Residue replacements in a nanobody against a bacterial putative repeat protein

The target is a bacterial putative repeat protein of the TIGR04076 family: MGAQKARDLIVAVVAVKGRCPVYREGDSFTIAAGFKLLARQPLCLHALAVILPYYVALSRGVSPVALGLARAGDAAYLQCPDPCDLTGGGTVVFRVEPLR

The starting nanobody, numbered sequentially along its chain: EVQLVESGGGLVKPGGSLRLSCAASGFTFSDYDMAWFRQAPGKEREFVSAIYYDGVTAYADSVKGRFTISRDNAKNSLYLQMNSLRAEDTAVYYCAASKYSLQSNEVEYWGQGTLVTVSS

The two are predicted to dock like this:
Amino acid sequence: MGAQKARDLIVAVVAVKGRCPVYREGDSFTIAAGFKLLARQPLCLHALAVILPYYVALSRGVSPVALGLARAGDAAYLQCPDPCDLTGGGTVVFRVEPLR
Amino acid sequence: EVQLVESGGGLVKPGGSLRLSCAASGFTFSDYDMAWFRQAPGKEREFVSAIYYDGVTAYADSVKGRFTISRDNAKNSLYLQMNSLRAEDTAVYYCAASKYSLQSNEVEYWGQGTLVTVSS
């Protein structure tokens, strides 16, 4: 199993539209060792569901561009599923980046 | 030796404006995520704004619409344009740099701070 290693991922909130009851811009948490979720604050389960399909690939060095989650670079961007204009809630954008 | 040196703080009346600068040296500036934090007397240091190495920005709710973060990679400098200042913006403002996380307990480098006082 050669040079394959899981890198820690930093998940940061970089945009909030509407009123999210959980997140503010600047919030972050970590997906450590490719499987451990480390957070110091509550996490939204709906938002987490959007991150779960991608964290394995991102922690193993798959390009965010190849995944369709970025135009360039090593940071992936994901949006929570809340269409806030129709729900009255908040739409949150996450930046997911491997710890270098 | 890494250095972050803030400047531009001072006394300003409510409704006024200030522009903070942070001059960086000792690391490859364009590779770092940058942020401003602030600490008012008797309070914990709090997030103000971030600008990531690729230009993506984030703002605390209390400053959104009034403050604008920017960076100039050619000048190794971070800026914070502060408009419509309020008394509650009074604090020491800190420049922060990190290659990964900008959570306050995970920031790699801090500046010394510059004082902003907003007072009648």

Every structure and every change in binding described here comes from computer prediction, and none from experiment.

What happens when the binder takes D33N and Q103N together? D33, in CDR1, lies near the target's similarly charged E97, while Q103, in CDR3, rests against target S28 and hydrogen-bonds to it.

Result: Predicted binding is improved, and this variant becomes the parent, the design on which further replacements are made. N33 has no lasting target contact, while N103 keeps the links to S28 and adds a hydrogen bond to its backbone. Several contacts shift elsewhere. Less charge repulsion and the added bond may both help, but their effects cannot be separated.

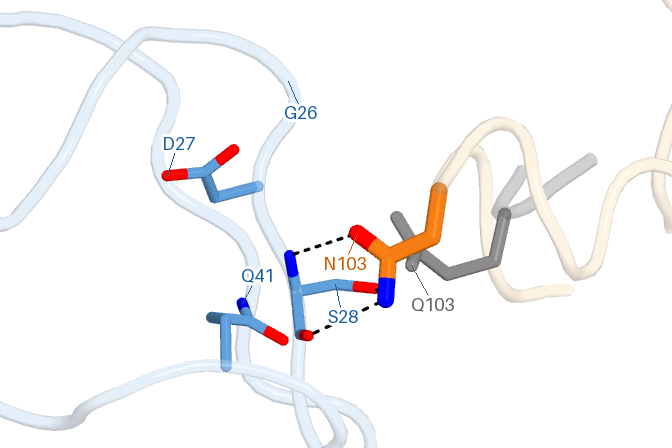
Q103N beside target S28, with the old side chain gray, the new one orange and target residues blue. Only one of the repeated predictions is pictured each time, with dashes for its possible hydrogen bonds; the text goes by what most predictions agree on, which may be fewer bonds.

What does L102I do in CDR3? The binder's L102 only grazes target G26 and S28.

Result: Predicted binding is greatly reduced, and the parent stays. The model finds no reliable placement for the variant. Such light contacts do not explain the loss, though branching closer to the backbone might disturb the loop.

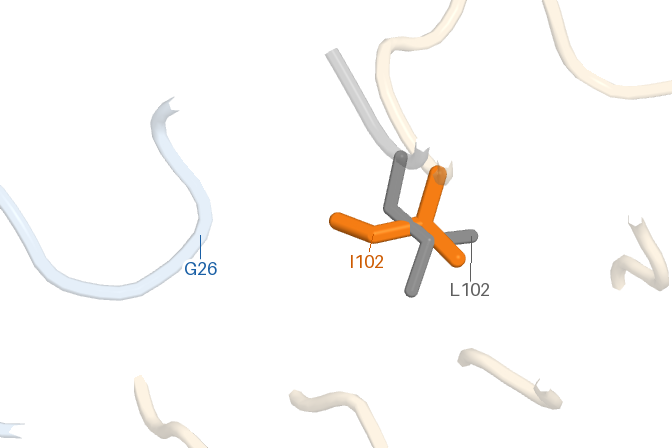
L102I next to target G26.

How does D54Y fare in CDR2? The binder's D54 forms a salt bridge with target R95.

Result: The variant is far less likely to bind, by the model, and is set aside. Its position on the target is uncertain. Tyrosine is neutral and much larger, so losing the charge pair, crowding the site or both could be responsible.

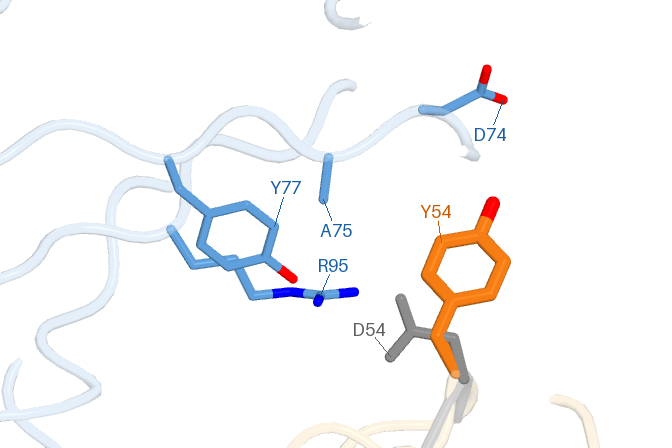
D54Y laid onto the parent's pose, near target Y77 and R95.

What if the binder takes L102R? This puts a long, positive side chain where leucine brushes target G26 and S28.

Result: There is a large predicted loss, so leucine stays. No dependable complex emerges. Since the chemically similar isoleucine also fares badly, leucine's particular shape may matter more than its faint contacts suggest.

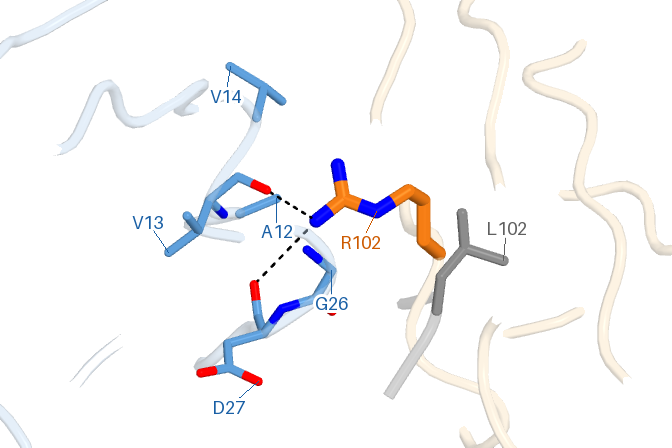
L102R with target V14, G26 and D27.

What comes of V56E in CDR2? The binder's V56 lies against the ring of target Y77.

Result: Predicted binding is sharply reduced, and the replacement is dropped. The model cannot settle on a bound arrangement. A longer, charged side chain is probably a poor substitute for a compact, nonpolar one against this ring.

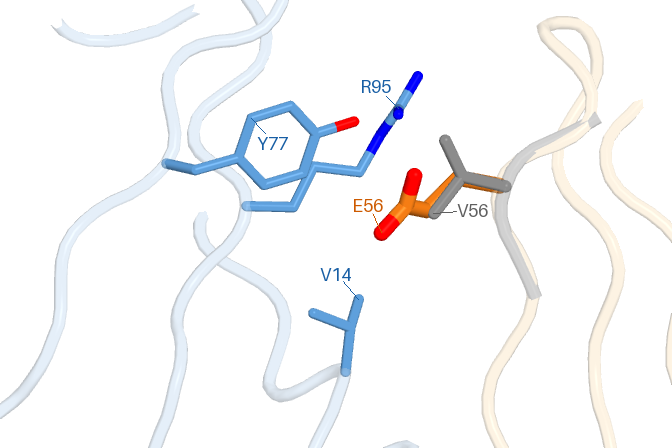
V56E overlaid on the parent's pose, with target V14, Y77 and R95.

How does Y53W affect the design? The binder's Y53, in CDR2, leans on target E97 and R100.

Result: By the model, the variant is much less likely to bind, and tyrosine is kept. The new contacts cannot be read with confidence. Tryptophan is wider and lacks the hydroxyl, either of which might suit this charged patch poorly.

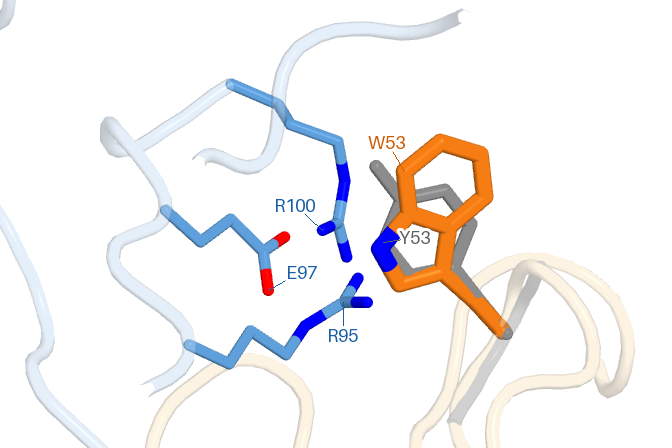
Y53W placed on the parent's pose, near target R95, E97 and R100.

What follows from lengthening an acidic CDR1 side chain with D31E? The binder's D31 hydrogen-bonds to target R100 through its own backbone.

Result: Predicted binding is essentially unchanged, and the parent keeps D31. E31 makes the same bond, although binder Y100 stops resting against target R100. A contact made by the backbone plausibly depends little on side-chain length.

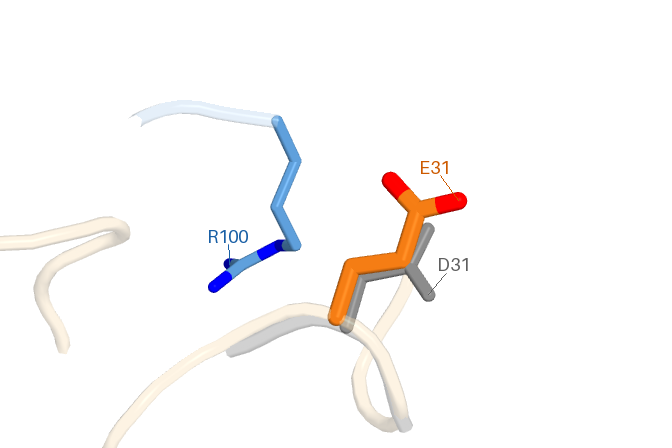
D31E beside target R100.

What is the effect of removing a CDR3 side chain with N103G? The binder's N103 sits against target S28 and hydrogen-bonds to both its side chain and its backbone.

Result: This is a predicted loss, so asparagine remains. The variant has no trustworthy placement. Glycine lacks the amide that can form such bonds, and it may also loosen the loop.

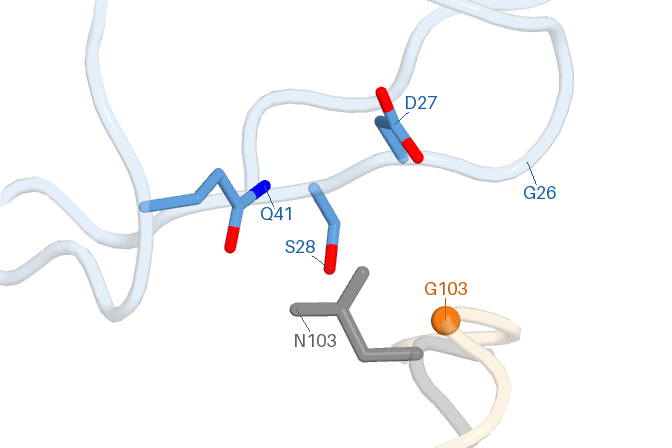
N103G near target G26, D27 and S28.

How does the design respond to Y52M in CDR2? The ring of binder Y52 lies against target V14 and R95.

Result: Predicted binding is greatly reduced, and the variant is discarded. Its modelled complex is unreliable. Flexible methionine probably cannot supply the flat surface that a ring offers to valine and arginine.

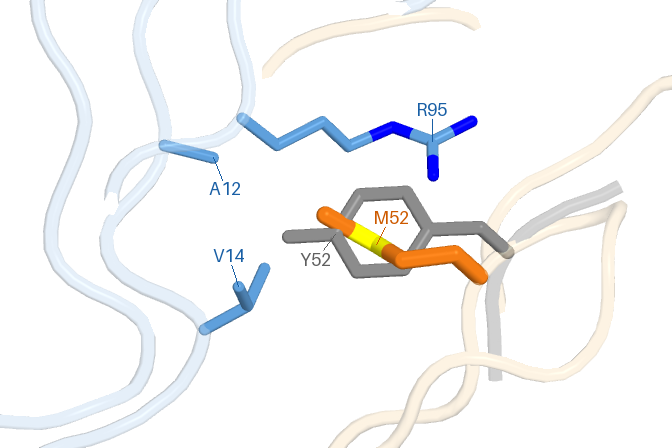
Y52M with target A12, V14 and R95.

What do D54Y and Y100R do as a pair? Binder D54 pairs with target R95. Binder Y100, in CDR3, touches target I10, L99 and R100 and hydrogen-bonds to the backbone of that arginine.

Result: The pair gives a large predicted loss, and neither replacement is kept. The model cannot place the variant confidently. D54Y alone gives a large loss too, so it could account for this one, leaving the effect of Y100R unclear.

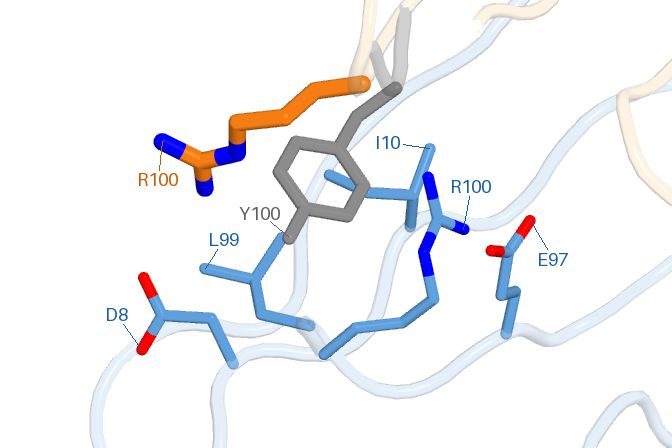
Binder Y100R laid onto the parent's pose, near target D8, I10, L99 and R100.

What about V56W? A large aromatic side chain replaces the CDR2 valine that meets target Y77.

Result: The model rates this variant far less likely to bind, and V56 stays. No clear binding geometry is found. Glutamate and tryptophan differ in chemistry but are both larger than valine, which suggests limited room here.

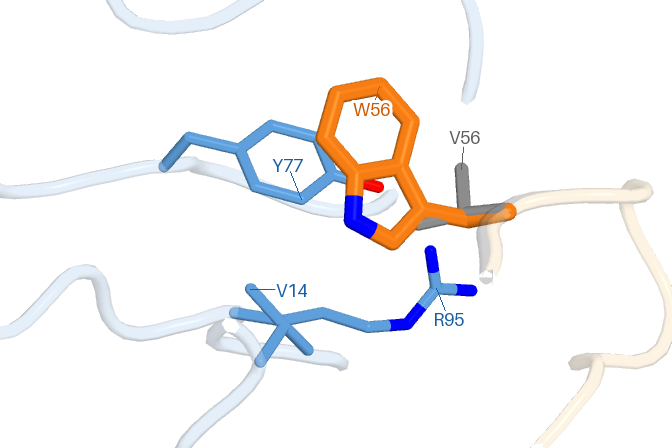
V56W overlaid on the parent's pose, beside target V14, Y77 and R95.

What changes with S101L in CDR3? In the parent, S101 hydrogen-bonds to target S28.

Result: Predicted binding is strongly reduced, so serine is retained. The variant's contacts are uncertain. Leucine removes a hydroxyl and adds nonpolar bulk, a likely mismatch for a close polar contact.

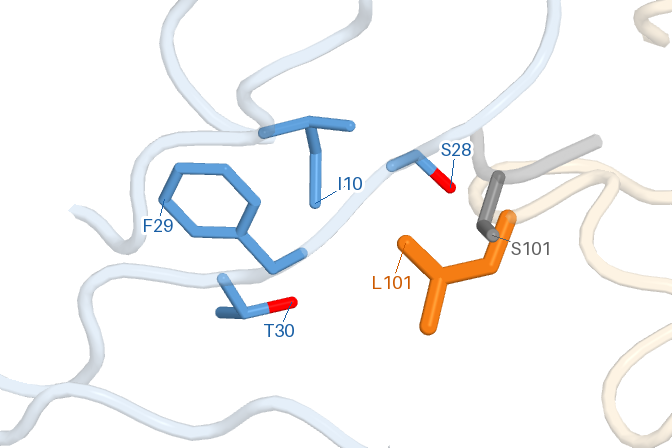
S101L near target I10, S28 and T30.

How does Y52W compare with the parent? It puts a two-ring side chain where the binder's CDR2 tyrosine meets target V14 and R95.

Result: There is a predicted gain, and this variant becomes the parent. W52 keeps both partners. Binder A58 now touches target E25, while binder Y100 loses target I10. Taken with the methionine result, this suggests that the site favors a broad aromatic face.

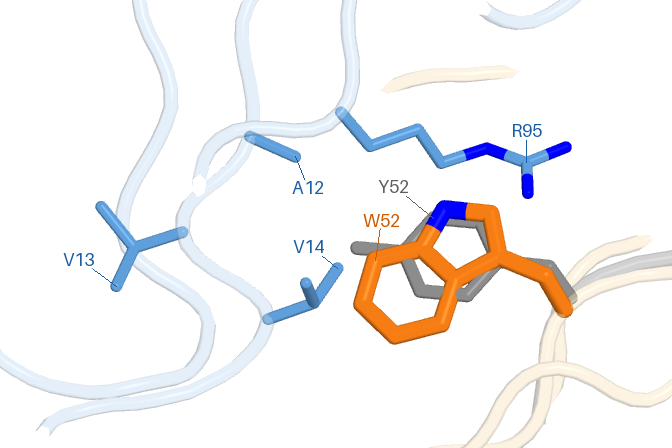
Y52W with target A12, V14 and R95.

What does Y100R do by itself? In this parent, binder Y100 rests on target L99 and R100 and hydrogen-bonds to the latter's backbone.

Result: Predicted binding is about the same, and the parent stands. The new arginine touches L99 and forms a salt bridge with target D8, but loses the contacts with target R100. Among other shifts, binder K99 also loses its backbone hydrogen bond to that residue. The gains and losses may roughly cancel.

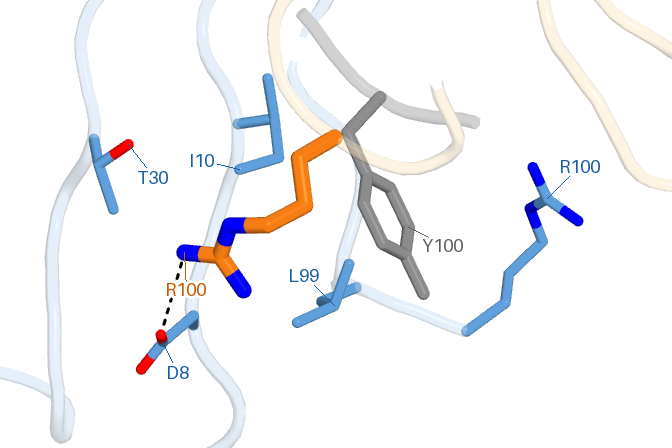
Binder Y100R among target D8, I10, L99 and R100.

What happens when D54L is combined with N103H? Binder D54 makes the salt bridge to target R95, and binder N103 hydrogen-bonds to target S28.

Result: A large predicted loss follows, and both replacements are dropped. The model gives no dependable view of the interface. Polar contacts are probably disrupted in both loops, though the share due to each replacement is unknown.

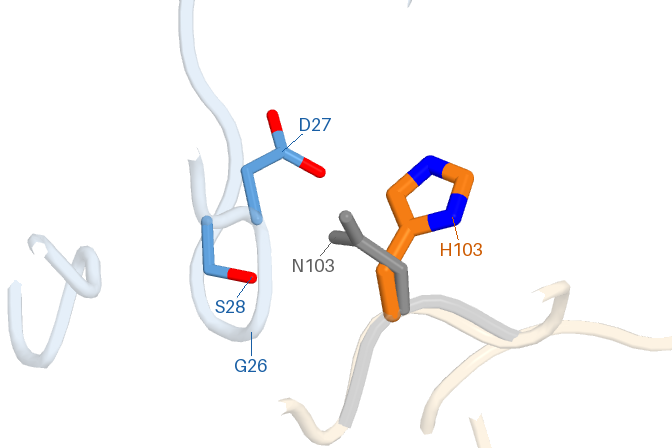
N103H placed on the parent's pose, near target G26, D27 and S28.

How does Y100N fare? A small amide replaces the binder's CDR3 tyrosine, which lies against target L99 and R100 and bonds to the backbone of the latter.

Result: The variant is more likely to bind, by the model, and becomes the parent. N100 keeps the L99 contact and the backbone hydrogen bond, but no longer lies against target R100. No added contact explains the gain, though the ring appears to be dispensable.

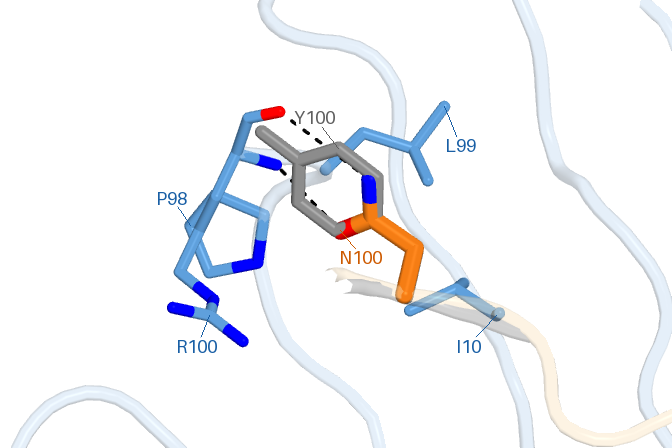
Binder Y100N beside target I10, L99 and R100.

What results from L102T with N103H? In CDR3, L102 skims target G26 and S28, while N103 hydrogen-bonds to S28.

Result: Predicted binding is reduced, and the parent is kept. T102 only grazes G26, and H103 makes faint contact with target G26, D27 and S28 without the hydrogen bonds. Losing those bonds is a plausible cause, but the other losses at position 102 suggest that threonine may contribute too.

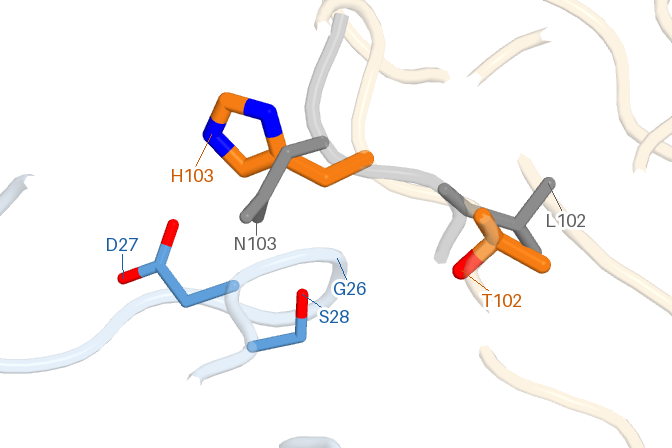
L102T and N103H with target G26, D27 and S28.

The best design overall carries D33N, Y52W, Y100N and Q103N. Its predicted binding is greatly improved over the start, and its interface is modelled with confidence.

Its sequence is: EVQLVESGGGLVKPGGSLRLSCAASGFTFSDYNMAWFRQAPGKEREFVSAIWYDGVTAYADSVKGRFTISRDNAKNSLYLQMNSLRAEDTAVYYCAASKNSLNSNEVEYWGQGTLVTVSS

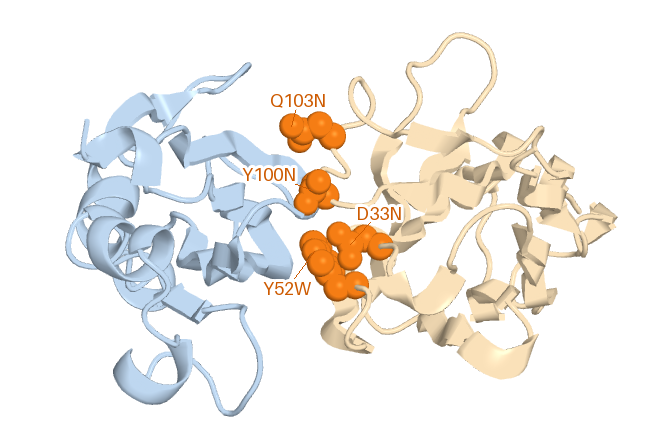
The final complex, with the target pale blue, the binder pale orange and side chains that differ from the start as orange spheres.

What does this target want from a binder? In CDR2, the predictions favor a broad aromatic side chain at 52 against target V14 and R95, tyrosine at 53 hydrogen-bonding to target R95 and E97, aspartate at 54 pairing with R95, and compact valine at 56. In CDR3, they favor small polar side chains: asparagine at 100 beside target L99 and the backbone of target R100, with serine at 101 and asparagine at 103 bonding to target S28. Leucine is preferred at 102 despite its light contact. A neutral residue at binder position 33 may help, but is never tested alone.

Around these loops, the modelled interface includes the backbones of binder D31 and K99 bonding to target R100, nonpolar contacts from binder F47 and A58, and salt bridges from binder K64 and E106 to target E25 and R40, respectively. The predictions argue against giving up the binder's ring at 52, its charge at 54 or its hydrogen bonds to target S28, and against adding bulk at 53, 56 or 101.